User: The target is a bacterial VapC-family toxin, the toxin half of a type II toxin-antitoxin system, and the binder is a nanobody. Both are numbered sequentially along the chains shown.
Target sequence: MRPMVVDCSVTTGWVLISQSDDYTDAVRDRMATTRAFVPGIWLYEAANVLLQAEKRKIITREDSTEFFQIVKNLPLEIVQKNDGEWSELLLWLAKTHQMTVYDTAYLHLAMDRGYPLATRDKKMASAARLAGVPIFQP
Starting nanobody: QVQLVESGGGLVQAGDSLRLSCAASGRGIRIYSMGWFRQAPGKERERVASIDLFRSITDYADSVKGRFTISRDNAKRTLYLQMNTLKPEDTAVYYCAAGLGFSRLYWGQGTQVTVSS
How does the starting design sit on the toxin?

Advisor: All three CDRs touch it, mostly along helices. In CDR1, the backbone of Gly28 hydrogen-bonds with target Ile17, and Ile29 lies against target Ile59 and Asp63. Arg30 pairs with target Asp25 and packs around target Trp14, while Tyr32 reaches Trp14 and Arg28. In CDR2, Phe54 covers target Arg28 and Ile70. In CDR3, Leu100 fills a greasy patch around target Val15, Phe67 and Ile70, Arg104 rests on Glu62, and Tyr106 hydrogen-bonds to Asp63. Structures and binding verdicts alike are computed: each verdict is a prediction drawn from a modelled interface, not a measurement.

User: Evaluate Ile29Leu, Tyr32Arg and Tyr106Ser together: better binder, worse binder, or equivalent?

Advisor: Worse binder, by prediction, so the starting design remains the current lead. Leu29 keeps the contacts with target Ile59 and Asp63. Arg32 gains a salt bridge with target Asp25 but gives up Tyr32's contacts with Trp14 and lies near the target's Arg28, where like charges probably repel. Ser106 loses the hydrogen bond to Asp63. The replacements came together, so their shares can't be separated.

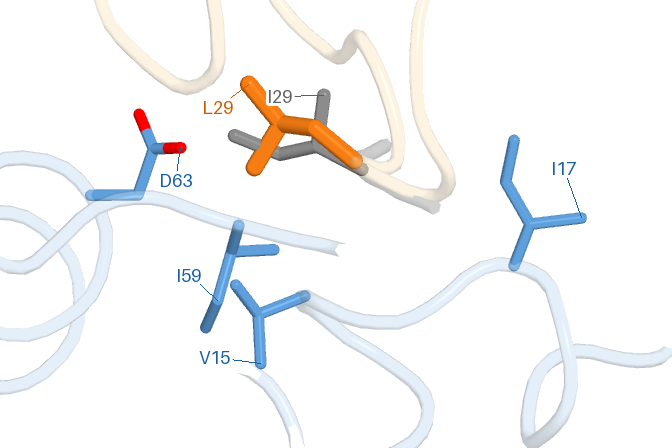
Ile29Leu in close-up, with the old side chain gray, the new one orange, and target residues Val15, Ile17, Ile59 and Asp63 blue. Dashes in these pictures mark polar contacts in a single prediction; some don't hold up in repeat predictions, and the text doesn't count them.

User: Can you tell me whether predicted binding gets worse or better with Tyr32Leu in CDR1 plus Gly101Ala and Arg104Ser in CDR3?

Advisor: Worse, most likely, and the current lead stands. Leu32 only grazes target Trp14 and Arg28 and has no polar group to replace Tyr32's hydrogen bonds. Ala101 settles against target Glu66 and Ile70, a small gain, while Ser104 makes only slight contact with Glu62 and Glu66. The likely cost is lost polar contact, though the mutant doesn't show which replacement matters most.

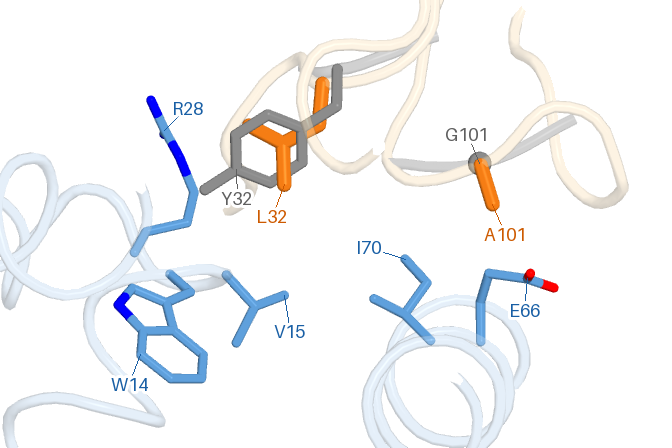
Tyr32Leu and Gly101Ala in close-up, with target residues Trp14, Val15, Arg28, Glu66 and Ile70.

User: Does the mutant with Gly28Asp, Leu100Phe and Tyr106Arg bind the target less well than the current lead?

Advisor: Yes, far less well, by prediction; the lead is unchanged. The model can't place this mutant reliably, so there are no new contacts to read. At stake were Gly28's backbone bond with target Ile17, Leu100's packing on Val15, Glu66, Phe67 and Ile70, and Tyr106's hydrogen bond to Asp63. Nothing here says which replacement does the damage.

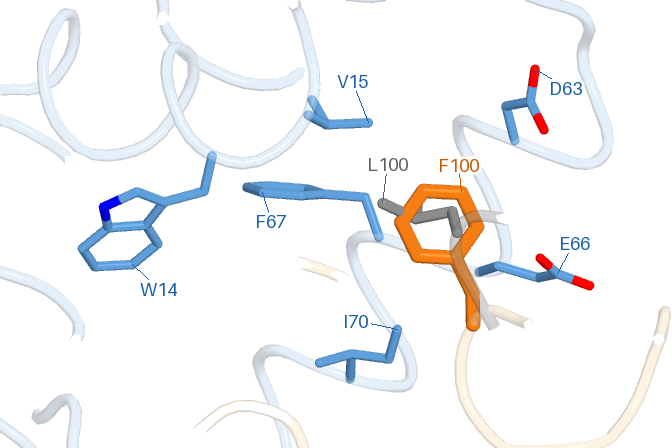
Leu100Phe in close-up, with target residues Trp14, Val15, Asp63, Glu66, Phe67 and Ile70.

User: Is predicted binding diminished with Arg30Lys in CDR1 and Phe54Trp in CDR2?

Advisor: No; it is predicted to be enhanced, and this mutant becomes the current lead. Lys30 keeps the salt bridge with target Asp25 and the packing on Trp14, Val15, Ile17 and Ser20, but is no longer close to the target's like-charged Arg28. Trp54 still covers Arg28 and Ile70 and now also reaches Trp14 and Leu74. The larger aromatic surface probably helps, but the two replacements share the credit.

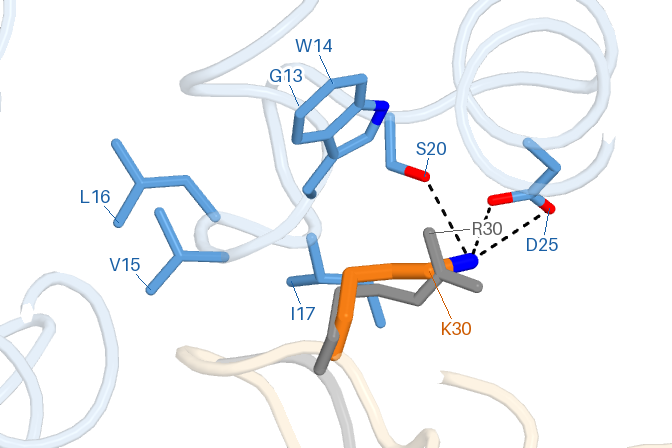
Arg30Lys in close-up, with target residues Gly13, Trp14, Val15, Leu16, Ile17, Ser20 and Asp25.

User: Evaluate Arg104Asn, in CDR3, on that lead: better binder, worse binder, or equivalent?

Advisor: Better binder, by prediction, and it is carried forward. Arg104 merely rested on target Glu62. Asn104 stays there, adds a hydrogen bond to Asp63, and its backbone bonds to Glu66. A short polar side chain apparently suits this acidic stretch, and as the only replacement it can take the credit.

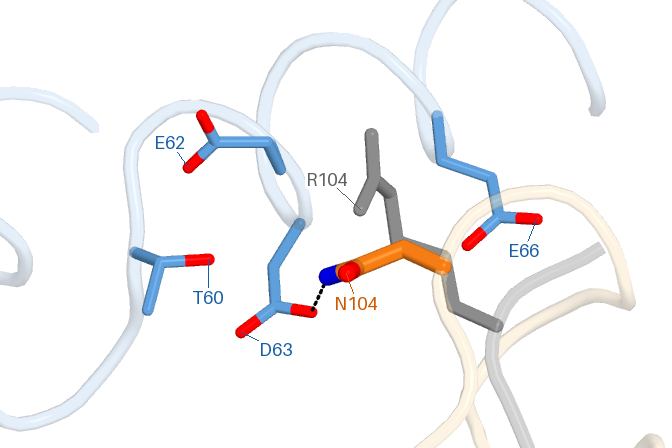
Arg104Asn in close-up, with target residues Thr60, Glu62, Asp63 and Glu66.

User: Can you tell me whether predicted binding gets worse or better with Tyr32His, Leu100Met and Asn104Arg, which restores the original residue at 104?

Advisor: Better, most likely, so all three carry forward. His32 keeps Tyr32's contacts with target Trp14 and Arg28 and adds a hydrogen bond to Arg28. Met100 gives up Val15 but packs on Asp63 and Glu66 as well as Phe67 and Ile70. Arg104 now forms salt bridges with Asp63 and Glu66, which it lacked in the starting design. Opposite charges probably contribute, though the gain belongs to the trio.

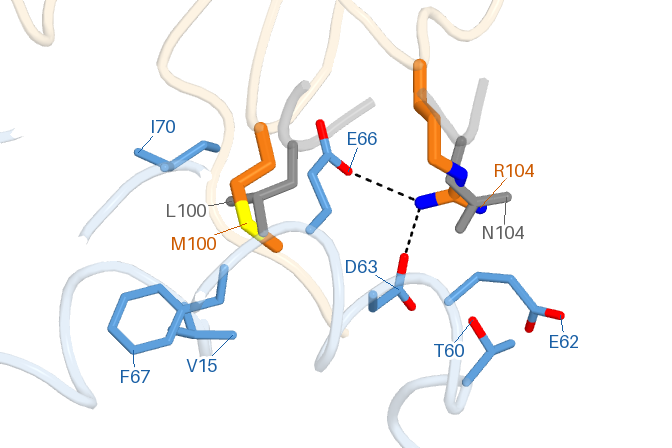
Leu100Met and Asn104Arg in close-up, with target residues Val15, Thr60, Glu62, Asp63, Glu66, Phe67 and Ile70.

User: Does the Arg55Gly mutant, changed in CDR2, bind the target less well than the current lead?

Advisor: Yes, far less well, by prediction, and the lead stays put. Arg55 has only a faint contact with target Ala32, yet without it the model finds no dependable placement. The contacts don't explain so large a loss.

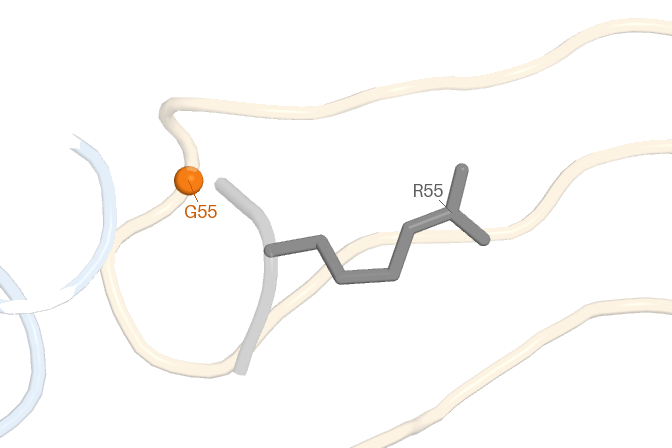
Arg55Gly in close-up, laid onto the earlier design's pose, with no target residue close enough to be drawn.

User: Is predicted binding diminished in the Lys30Gly mutant?

Advisor: Yes, strongly diminished, by prediction; the lead is kept. Gly30 retains the backbone hydrogen bond with target Val15 but loses the salt bridge with Asp25, the hydrogen bond to Ser20 and the packing on Trp14. The whole pose shifts too. With no side chain, glycine can't supply the charge or the bulk, the likely reason for the loss.

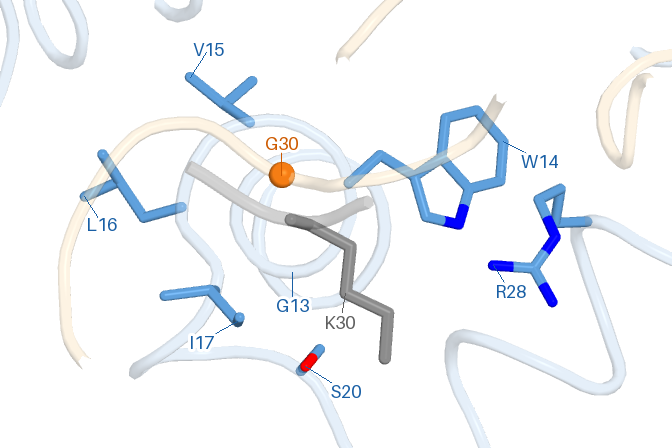
Lys30Gly in close-up, with target residues Gly13, Trp14, Val15, Leu16, Ile17, Ser20 and Arg28.

User: Evaluate Ser103Gly, in CDR3: better binder, worse binder, or equivalent?

Advisor: Equivalent, by prediction, so the current lead isn't replaced. Ser103 only brushes target Glu66, and Gly103 touches nothing consistently. There was probably little contact to lose.

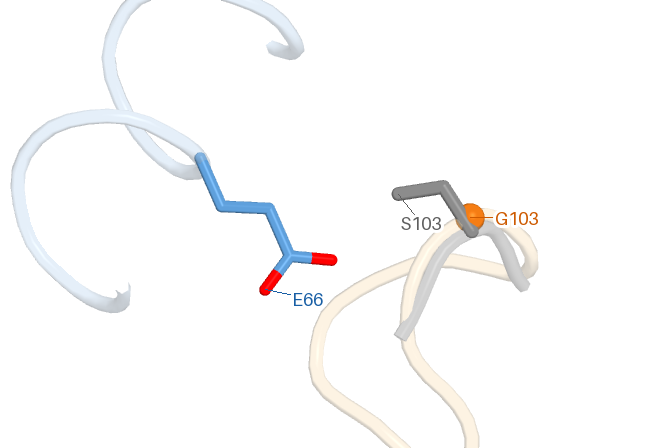
Ser103Gly in close-up, with target residue Glu66.

User: Can you tell me whether predicted binding gets worse or better with Ile29Thr, in CDR1?

Advisor: Most likely neither, and the lead remains. Thr29 still packs on target Ile59 and Asp63, probably because it is similar in size to isoleucine. Neighbouring Gly28 loses its backbone bond with Ile17, at no evident cost.

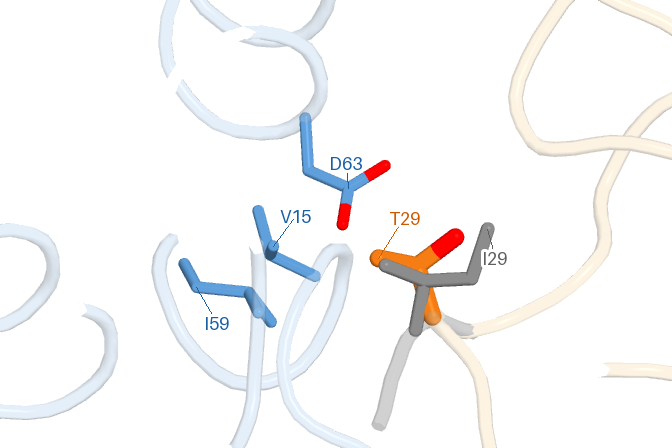
Ile29Thr in close-up, with target residues Val15, Ile59 and Asp63.

User: Does the mutant with Ile29Phe, Lys30Arg and His32Tyr bind the target less well than the current lead?

Advisor: Yes, far less well, by prediction; nothing is carried forward. No trustworthy pose emerges, so the new contacts are unknown. Arg30 and Tyr32 both had places in the starting design, which cautions against blaming either alone. Phe29 is new and bulkier, but this mutant can't isolate its effect.

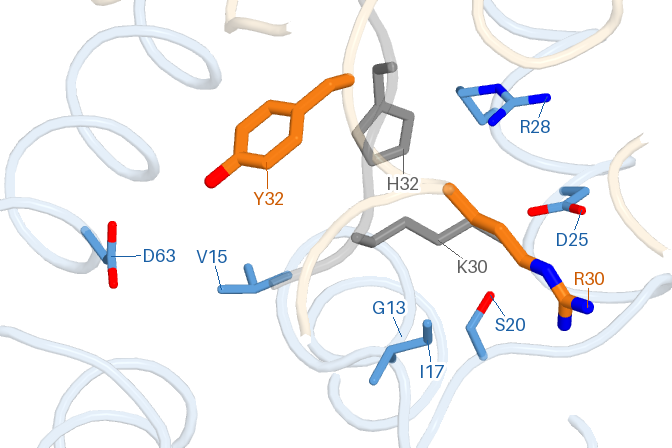
Lys30Arg and His32Tyr in close-up, laid onto the earlier design's pose, with target residues Gly13, Val15, Ile17, Ser20, Asp25, Arg28 and Asp63.

User: Is predicted binding diminished with Ser56Tyr in CDR2 and Arg104Lys in CDR3?

Advisor: Yes, diminished, by prediction, and the lead holds. Tyr56 packs on target Asp29 and Ala32, which Ser56 hardly met. Lys104 keeps a positive charge but pairs only with Glu62, losing Arg104's salt bridges with Asp63 and Glu66. That lost pairing may outweigh the added packing, though the replacements weren't separated.

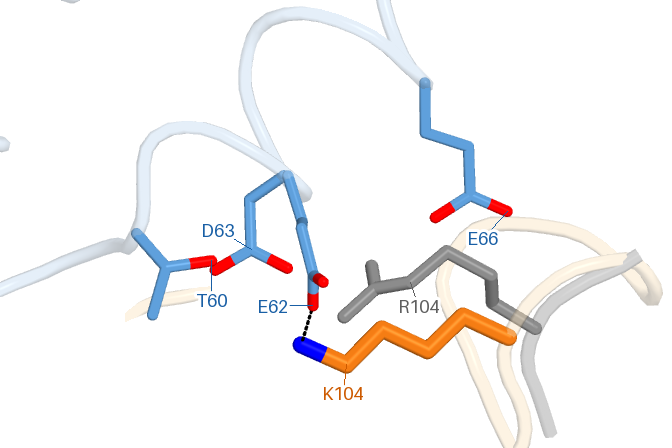
Arg104Lys in close-up, with target residues Thr60, Glu62, Asp63 and Glu66.

User: Evaluate Arg27Trp in CDR1 with Arg104Leu in CDR3: better binder, worse binder, or equivalent?

Advisor: A far worse binder, by prediction, so the lead is unchanged. Trp27 packs on target Ile17, where Arg27 barely met Ile58, and Tyr106 gains a hydrogen bond to Asp63. Leu104, however, has no lasting contact. Uncharged leucine can't form salt bridges with the target's acids, a probable part of this joint loss.

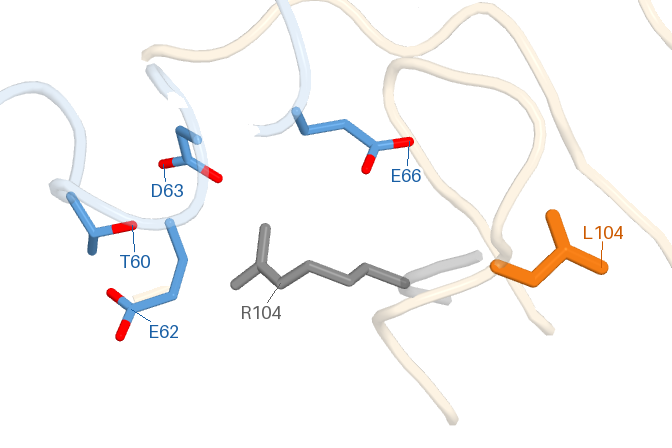
Arg104Leu in close-up, with target residues Thr60, Glu62, Asp63 and Glu66.

User: Can you tell me whether predicted binding gets worse or better with Ile29Phe, His32Trp and Ser56Gly?

Advisor: Worse, most likely; the lead stays. Phe29 swaps target Ile59 for Val15 while keeping Asp63. Trp32 still hydrogen-bonds to the backbone of Trp14 and packs on Asp25 and Arg28, but loses His32's hydrogen bond to Arg28 and its packing on Trp14. Gly56 gives up a faint contact. Tryptophan's bulk may fit poorly at 32, but the result is shared.

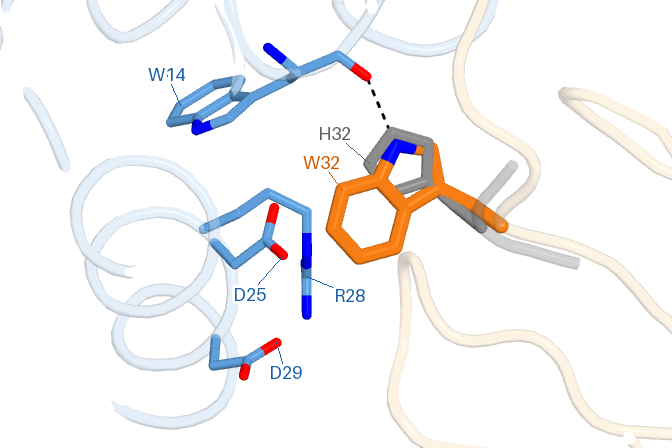
His32Trp in close-up, with target residues Trp14, Asp25, Arg28 and Asp29.

User: Does the Leu53Trp mutant, changed in CDR2, bind the target less well than the current lead?

Advisor: Yes, less well, by prediction, and the lead is retained. On paper Trp53 does more: Leu53 only packs on target Arg28, whereas Trp53 also packs on Asp25 and hydrogen-bonds to Asp29. But His32 loses its hydrogen bond to Arg28, perhaps crowded by the larger side chain. The contacts alone don't settle it.

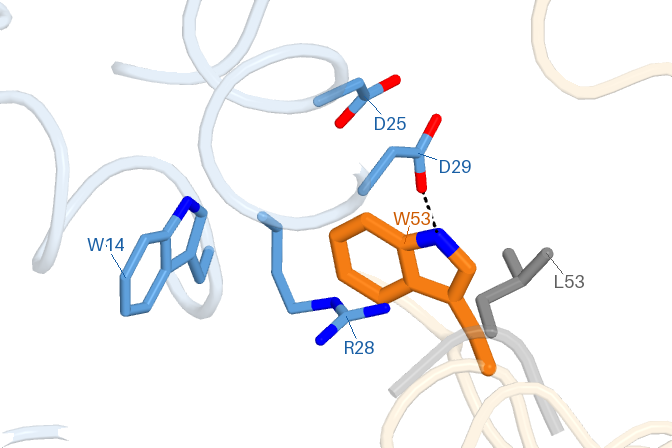
Leu53Trp in close-up, with target residues Trp14, Asp25, Arg28 and Asp29.

User: Is predicted binding diminished with Lys30Glu, Leu53Ala and Ser56Arg?

Advisor: Yes, strongly diminished, by prediction; the lead is unaltered. The model gives no reliable placement. Lys30 pairs with target Asp25, so an acidic Glu30 would probably repel it instead. Ala53 and Arg56 changed at the same time, so the blame can't be assigned.

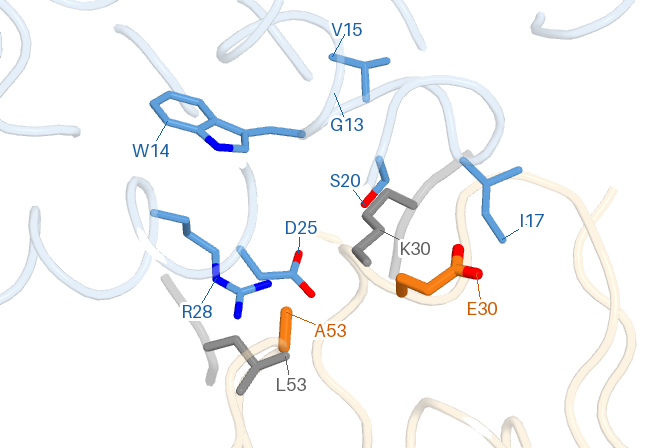
Lys30Glu and Leu53Ala in close-up, laid onto the earlier design's pose, with target residues Gly13, Trp14, Val15, Ile17, Ser20, Asp25 and Arg28.

User: Evaluate His32Tyr, Met100Tyr and Ser103Lys: better binder, worse binder, or equivalent?

Advisor: A far worse binder, by prediction, so the lead is kept. Tyr32 holds target Trp14 but loses the hydrogen bond to Arg28. Tyr100 trades Asp63 for Val15, and Lys103 gains contact with Glu66. Much of the interface survives, so these contacts don't account for the size of the drop.

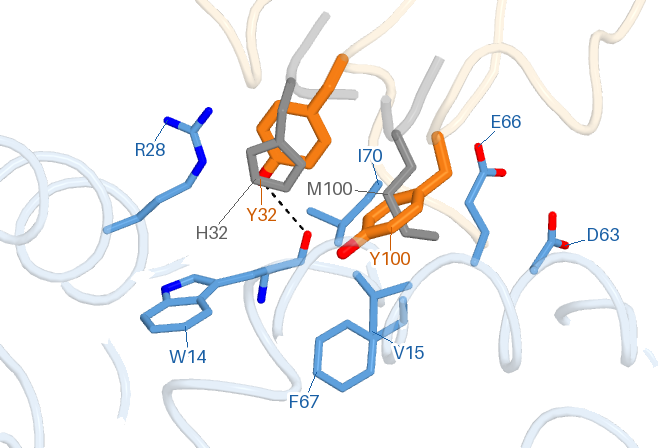
Met100Tyr and His32Tyr in close-up, with target residues Trp14, Val15, Arg28, Asp63, Glu66, Phe67 and Ile70.

User: Which design is best overall, then?

Advisor: The one with Arg30Lys, Tyr32His, Phe54Trp and Leu100Met, and with the original Arg104 back in place. It is predicted to bind far better than the starting design.
Final nanobody: QVQLVESGGGLVQAGDSLRLSCAASGRGIKIHSMGWFRQAPGKERERVASIDLWRSITDYADSVKGRFTISRDNAKRTLYLQMNTLKPEDTAVYYCAAGMGFSRLYWGQGTQVTVSS

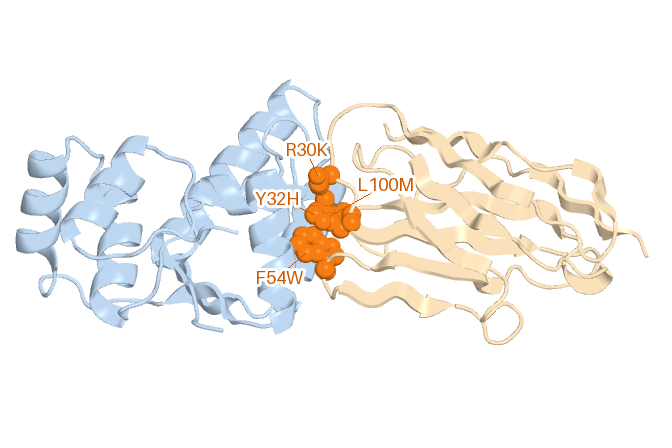
The whole final complex, with the target pale blue, the binder pale orange, and the side chains that differ from the start as orange spheres.

User: What does this target want from a binder?

Advisor: The predictions favor a basic side chain at 30, near target Asp25: Lys30 serves the lead, Arg30 served the start, and glycine alone costs a great deal. At 104, facing Glu62, Asp63 and Glu66, they favor polar or basic character. Asn104 beat Arg104 in one background, yet Arg104 returned in a better trio, so the choice seems to depend on its neighbours. Serine, lysine and leucine there appeared only in losing combinations.

Position 32 favors a ring that can hydrogen-bond near target Trp14 and Arg28. Histidine is in the lead and tyrosine served earlier, while leucine, arginine and tryptophan came only in losing sets. Trp54 and Met100 supply broad, greasy contact around Ile70, though each arrived with other replacements; Phe100 and Tyr100 fell in groups too.

Position 29 accepts isoleucine or threonine, and 103 accepts serine or glycine. Leu53 is favored over tryptophan, and Arg55 is best left alone, for reasons the contacts don't reveal. What to avoid is an acid beside Asp25, most likely, and the assumption that more contacts mean better predicted binding: Trp53 gained several and still fell behind.